Tuning a minibinder against a CS1 type fimbrial major subunit

The surface this binder covers is a stretch of beta strands, rich in hydrophobic side chains and bordered by loops and a few acidic residues. It belongs to the CS1 type fimbrial major subunit from Pinirhizobacter, and the sequence used may be just one domain of that protein.

Target sequence: MKNHLVAACIVAILSTTGANAAPVRQTIDVSVTVPAETFYVKPQLGWPQSPIQIAYDPVAKSFDTYKLALQVKNTVKNVTAELAFDPVLTEDNSAQTLALAVSIGGKKLDQTPVPIHTKDPNEKVYQLEITSDVKAPKVGNYLGSVSLVFDEVDPPVPEKP

Starting binder, 63 residues: DDYDFYFPPHFRTPKGRIIIIYAGARTEESFRREQERIVEELAERYGMDRERLREVLERFRRQ

Predicted complex (target, then binder):
Amino acid sequence: MKNHLVAACIVAILSTTGANAAPVRQTIDVSVTVPAETFYVKPQLGWPQSPIQIAYDPVAKSFDTYKLALQVKNTVKNVTAELAFDPVLTEDNSAQTLALAVSIGGKKLDQTPVPIHTKDPNEKVYQLEITSDVKAPKVGNYLGSVSLVFDEVDPPVPEKP
Amino acid sequence: DDYDFYFPPHFRTPKGRIIIIYAGARTEESFRREQERIVEELAERYGMDRERLREVLERFRRQ
């Protein structure tokens, strides 16, 4: 395990809501509404606990593809996906870059909204894929991030019944 | 050692967008540089408060 100047630790979340024994009036109506979640995006098998790594195979002369199944639900609106910024990795010791290719459900993403999901009462699963199509990449360690942004949009108004 | 500063921050913005960031950093310096780039890009593009973004990203540094 490595040592660093600042290390963030995962704190096991033990939610202790204080027991409230406040006095209760004799005729108290109690009502709780738990709204149904209409929009979410989450990985099917939980959040990765390791950094995303995409290996280059020098024999195959190609990059591996990182794959993650995403659960998407929106019961009332369509969903778009976009990248907050270009998916470009930077080499630690130089100005060299490595462009990534990011897709969801087979649709390539960029910084413009791409429709990925039509409203549906049921959750759907889409494959997130991250790879690179760069040919003959230069030697180095490349680091960076991919920032996915999901938004809901009204479905198109139907022209027919 | 080289993967101490990863995790996928994920959160919902006040306007209802869902943001998922897949980042990998190998050193404290590279993590801070990447974190600041993310904060600047999100703040500029989506009008988000930089200080709140830093607080959110720090929360997910080690889940």

The binder's second strand pairs with the target strand running from G144 to F150. Its first strand and the preceding loop lie near target W47, and its first helix crosses target E82 to F85. All structures and effects on binding are computed by modelling, not measured. Every substitution is in the binder, and each design is built on and compared with the current lead, initially the starting sequence.

Binder I21, in the second strand, rests on target S147, and R37, in the first helix, on target F85. Would you keep or cut I21->N with R37->A? Cut; predicted binding worsens sharply. The model cannot place this design reliably, so there are no new contacts to read. Asparagine suits strands poorly and may unsettle the pairing, but the shortened helix side chain could also matter.

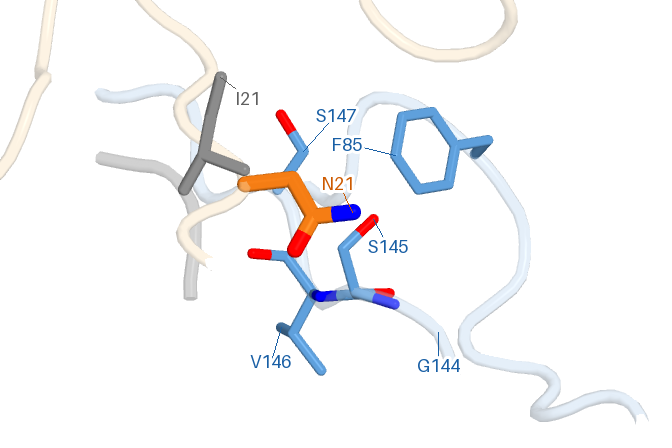
I21->N laid onto the earlier pose near target F85 and S147, with the old side chain gray, the new one orange and target residues blue. Here and below, any dashes link polar atoms that lie close in one sampled model; the discussion ignores those that don't recur across predictions.

Binder G24 ends the second strand, pairing with the backbone of target G144, while helix residue E41 lies against target F85. Do G24->N and E41->A favour or disfavour binding? They favour it in the prediction, and this design becomes the current lead. The pose shifts, and N24 keeps the backbone bond while reaching target P51 and L143. A41 still meets target F85. Filling space that glycine leaves empty is a plausible benefit, though neither substitution is tested alone.

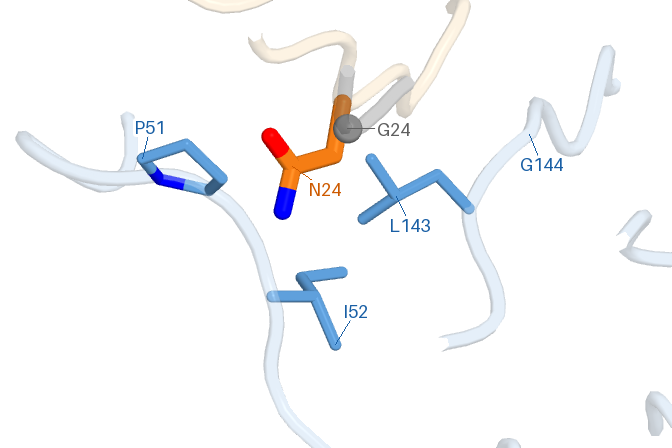
G24->N with target P51, I52, L143 and G144.

On the first helix, binder R45 forms a salt bridge with target E82, hydrogen bonds to Q111 and touches A84. Binder Y46 hydrogen bonds to target E82 and leans on A84 and V149. After R45->P and Y46->F, how well does the binder bind? Probably far less well, by prediction. P45 has no lasting contact, and F46 retains only target V149. The acidic E82 loses its partners, and proline may also distort the helix.

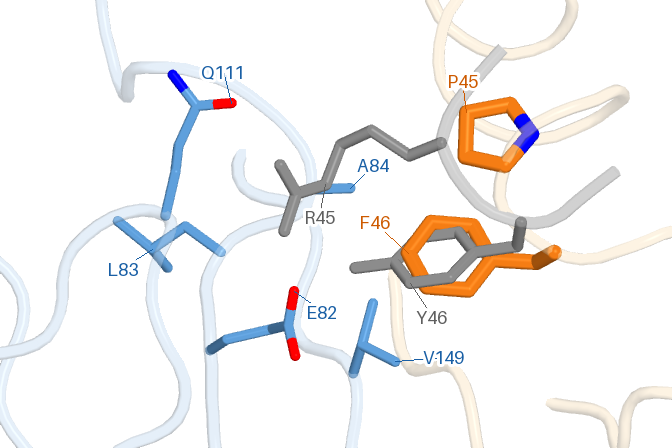
R45->P and Y46->F with target E82, A84, Q111 and V149.

Binder I18, in the second strand, nestles among target F39, Y40, V41 and F150, whereas helix residue E28 makes no lasting contact. Are I18->V and E28->T expected to increase affinity? No; a large decrease is expected. V18 still meets target F39 and pairs with F150 but loses Y40 and V41, and T28 stays off the target. Valine, one carbon shorter, probably underfills this hydrophobic site, although T28 could affect the helix.

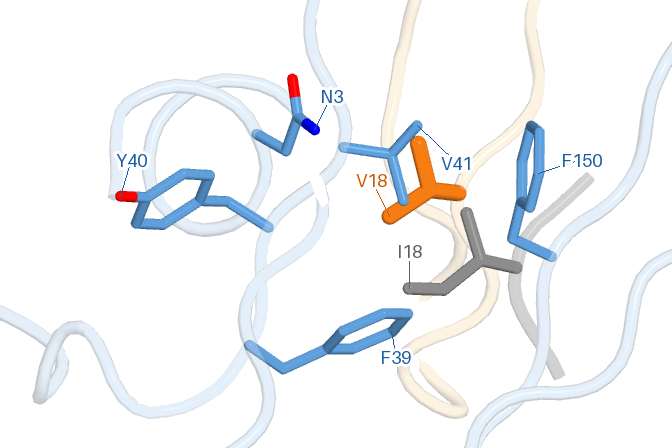
I18->V with target F39, Y40, V41 and F150.

Further along that strand, binder I19 touches target V149, and Y22 sits among target P48, I52 and L128. Is predicted binding stronger or weaker with I19->L and Y22->W? Weaker. L19 keeps its partner, while W22 gains target W47, L68 and L148 and gives up P48. Binder F7 and A23 lose their contacts. The larger ring may crowd the site, or leucine may support the strand less well than isoleucine.

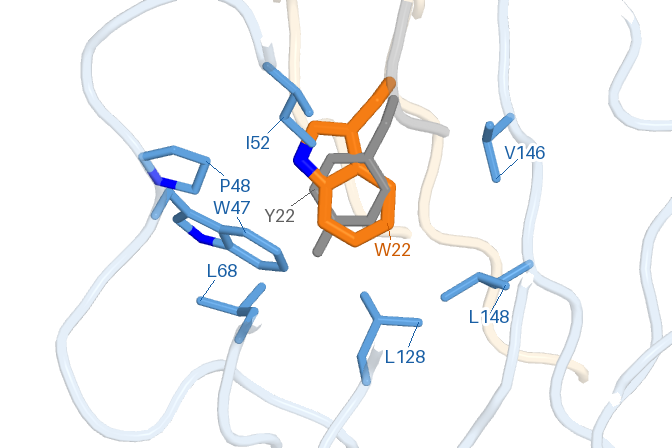
Y22->W with target W47, P48, I52, L68, L128 and L148.

Binder R61, in the second helix, has no regular partner on the target. What is the predicted effect of R61->N on binding? Neutral, so the current lead stays. N61 makes no lasting contact either, and only small rearrangements appear elsewhere, as is reasonable for a position outside the interface.

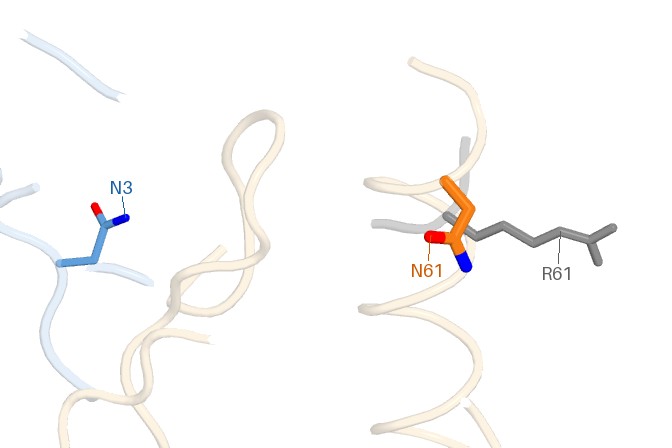
R61->N with target N3.

Binder Y3, in the opening loop, does not settle on the target, while strand residue I20 lies against target W47 and F150 and pairs with the L148 backbone. What is your call on Y3->M with I20->F: keep or cut? Cut; modelled binding worsens. M3 remains free, and F20 adds side-chain contact with target V41 and L148. However, binder P8 loses its contact with target W47, and H10 its hydrogen bond to it. The bulky ring may disturb the packing around that tryptophan.

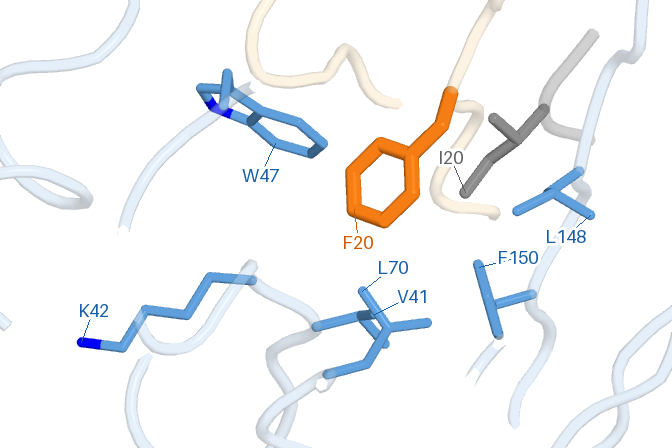
I20->F with target V41, W47, L148 and F150.

Binder H10, in the first strand, touches and hydrogen bonds to target W47. Helix residue E34 lies over target G144 and hydrogen bonds to S145. Would H10->M with E34->Y favour binding or disfavour it? The pair strongly disfavours it in the model. M10 touches target W47 without the hydrogen bond, and Y34 leaves S145 to bond with the backbone of L143 and G144. The original polar pairings may be worth more than the new ones, though their shares cannot be separated.

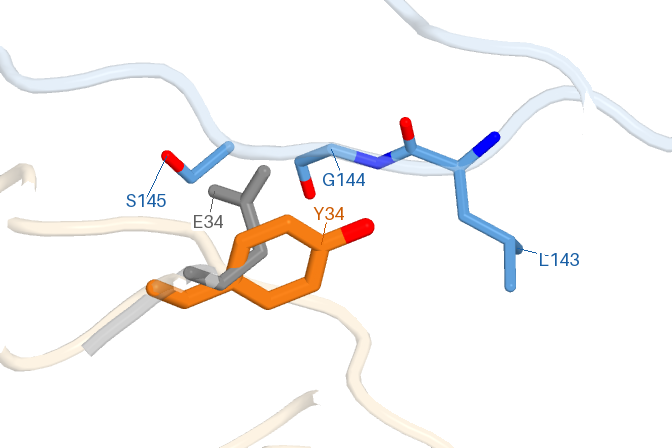
E34->Y with target L143, G144 and S145.

Binder I20 rests on target W47 and F150, and Y46 links target E82, A84 and V149. How well does the binder bind after I20->N and Y46->M? The prediction is far less well than before. No dependable pose emerges. A polar amide in a hydrophobic site and the removal of the hydroxyl that bonds to target E82 are both plausible causes.

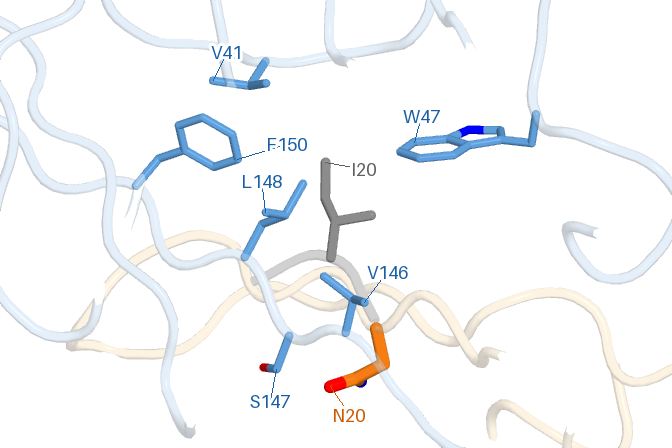
I20->N laid onto the earlier pose, with target V41, W47, L148 and F150.

Binder H10 hydrogen bonds to target W47, and I21 covers target S147. Should H10->R with I21->T increase affinity? No; a decrease is expected. T21 gains a hydrogen bond to target S147, but R10 only touches W47, and binder I18 loses its packing against target F150. As with methionine at position 10, the bond to the tryptophan disappears, which suggests histidine fits there particularly well. Threonine also offers less hydrophobic surface than isoleucine.

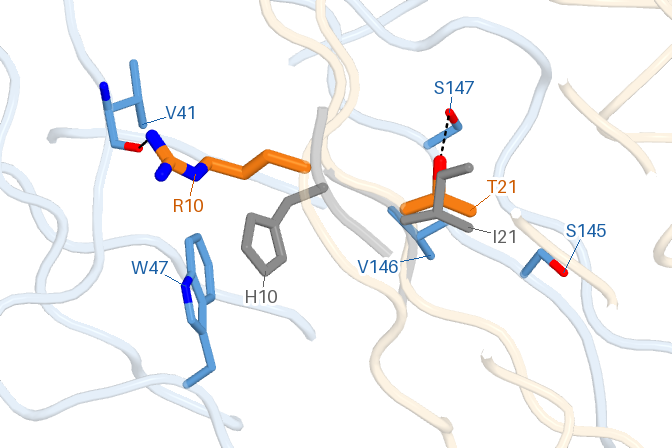
H10->R and I21->T with target W47 and S147.

Binder I18 fills the site around target F39 and F150, and I19 touches target V149. Which word fits predicted binding after I18->V and I19->H, stronger or weaker? Weaker. The pose changes, and the strand appears to slip by a residue: binder R17 now pairs with target F150, and H19 with L148. V18 moves onto target V149, H19 bonds to target W47, and binder H10 and R12 lose their holds on target W47 and F39. The new register probably costs more than it supplies.

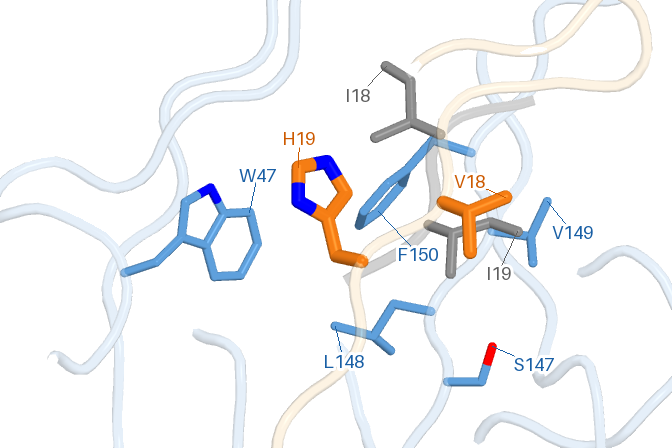
I18->V and I19->H, with the old binder laid onto the new pose, near target W47, L148, V149 and F150.

Loop residue Y6 of the binder lies on target Q49, S50 and P51 in the starting design, but has no consistent contact in the current lead. How does Y6->F affect modelled binding? Positively, and this design takes over as the current lead. F6 only grazes target P48 and Q49, while binder I20 gains contact with target L148. Removing the hydroxyl may help the ring settle, but these faint contacts do not really explain the gain.

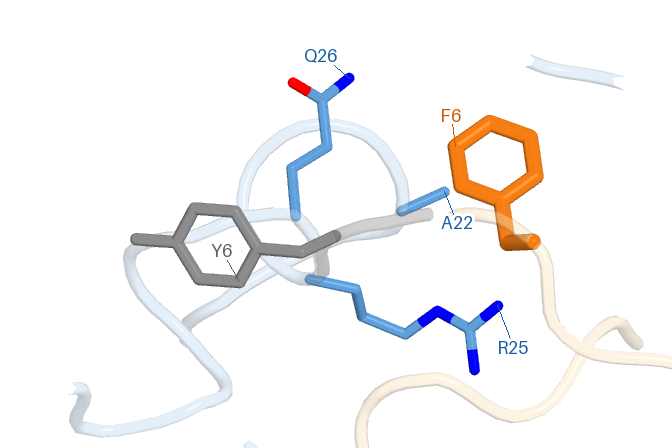
Y6->F, with the old binder laid onto the new pose, near target A22, R25 and Q26.

In the same loop, binder D2 stays clear of the target, and P8 touches target W47 and P48. Keep or cut D2->N with P8->V? Keep; predicted binding improves, giving a new current lead. N2 remains free and V8 touches only target W47, but binder F6 now lies firmly along target P48, Q49 and S50. Releasing the proline's backbone constraint may let the loop fit better, though removing a negative charge could contribute too.

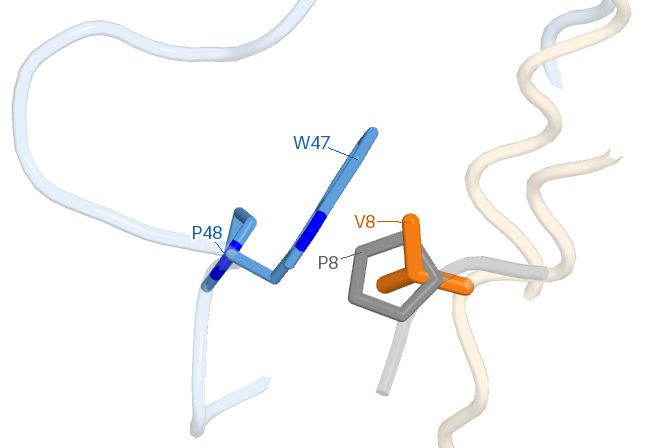
P8->V with target W47 and P48.

Binder R26, in the loop after the second strand, forms a salt bridge with target D92 and touches N141. L57, in the second helix, has no lasting target contact. Do R26->K and L57->F favour or disfavour binding? Neither, in the prediction, and the current lead is unchanged. K26 merely brushes target D92 and L143, and F57 stays off the target. The salt bridge, at the edge of the interface, seems to count for little.

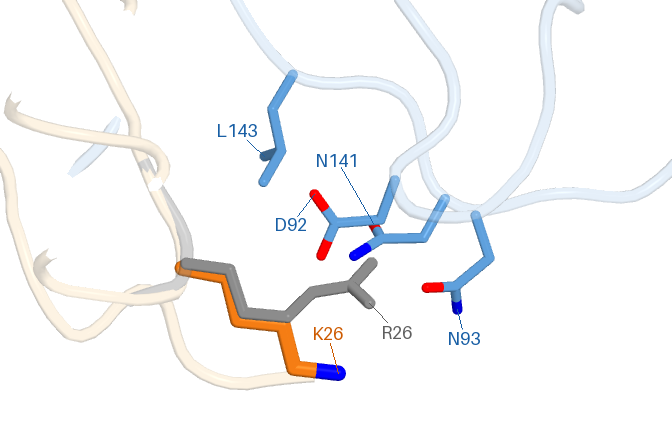
R26->K with target D92, N141 and L143.

Binder R12, in the first strand, hydrogen bonds to the backbone of target F39. After R12->H, how well does the binder bind? Much less well, the model predicts. H12 finds no stable partner. With no other substitution present, the loss traces to this position: histidine is probably too short to reach the backbone, and it is mostly uncharged beside the acidic target E37.

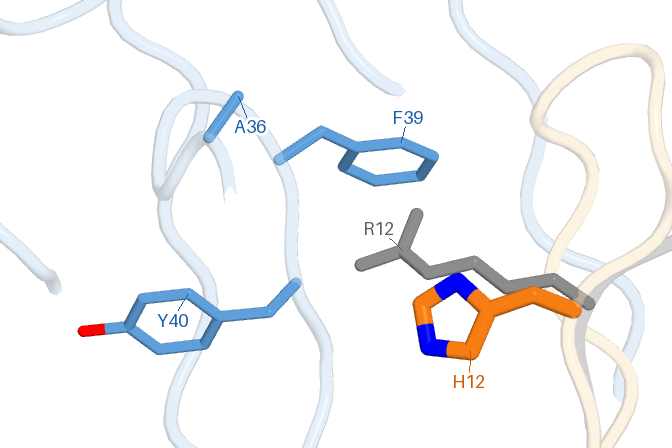
R12->H with target A36, F39 and Y40.

In the current lead, binder Y3 rests on target P51 and L143, and A41 on target F85. Are Y3->S and A41->E expected to raise affinity? Yes, an increase is expected, and both enter the current lead. S3 hardly reaches target P51, E41 lies on F85, and binder N24 picks up target L143. A smaller residue at position 3 may leave N24 more room. Position 41 has now changed in both directions in improved designs, so it may matter little.

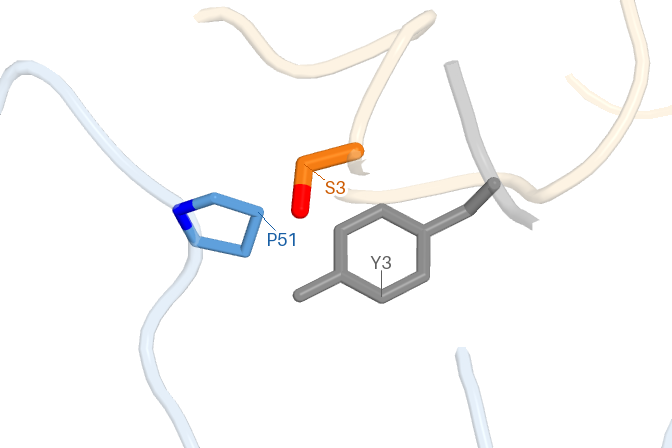
Y3->S, with the old binder laid onto the new pose, beside target P51.

Binder F6 lies along target P48 to P51, and I21 covers target S147. Is computed binding stronger or weaker after F6->L and I21->M? Weaker, so neither is carried forward. L6 keeps those neighbours and adds target I52, and M21 still meets S147, while binder N24 loses target L143. The contacts leave the decline largely unexplained. A flat ring may suit the loop better, or isoleucine may hold the strand better than flexible methionine.

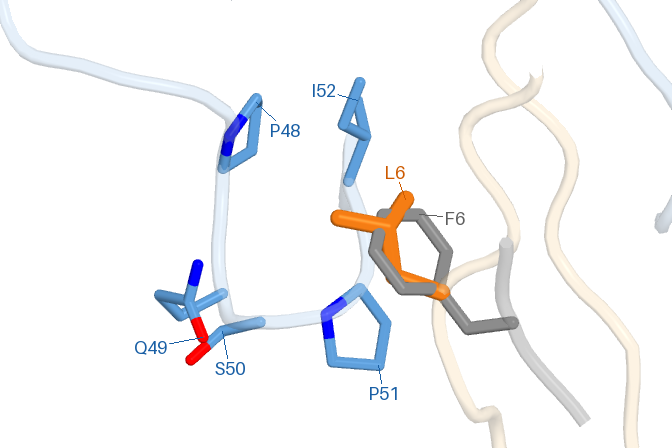
F6->L with target P48, Q49, S50, P51 and I52.

The best design overall carries D2->N, Y3->S, Y6->F, P8->V and G24->N, with E41 restored. Its predicted binding is far better than that of the start, and its interface is modelled with confidence.

Final binder: DNSDFFFVPHFRTPKGRIIIIYANARTEESFRREQERIVEELAERYGMDRERLREVLERFRRQ

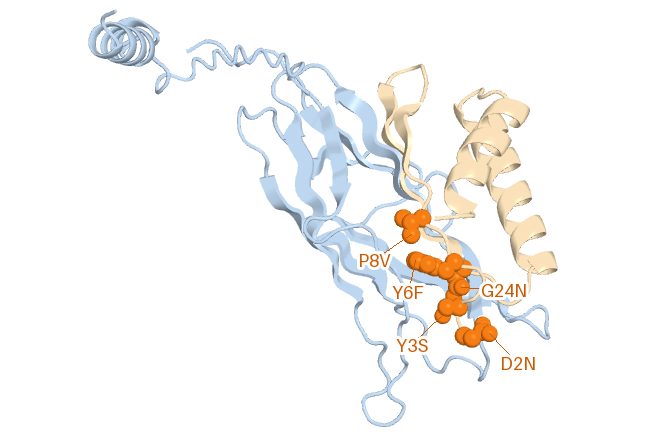
The whole final complex, with the target pale blue, the binder pale orange and side chains that differ from the start as orange spheres.

The predictions favor a binder strand paired in register with target G144 to F150. Binder I18 and I20 fill the hydrophobic surface around target F39, V41, W47 and F150, I19 and I21 cover target V149 and S147, and Y22 sits by target P48 and I52. Every design that alters these positions fares worse, whether the replacement is smaller, bulkier, similar in size or polar, although each also carries a second substitution.

Around that strand, the predictions favor specific polar partners: binder R12 for target E37 and the F39 backbone, H10 for target W47, E34 for target S145, and R45 and Y46 for target E82. The evidence is most direct for R12. Gains come at the margins, with an aromatic F6 along target P48 to P51, a small S3, valine at position 8 and N24 near target L143, though only F6 is isolated as an improvement. Binder positions 26, 41, 57 and 61 appear tolerant. The predictions argue against shortening the long polar side chains, putting proline at helix position 45, and adding bulk to the paired strand's I20 or Y22 merely to touch more of the target.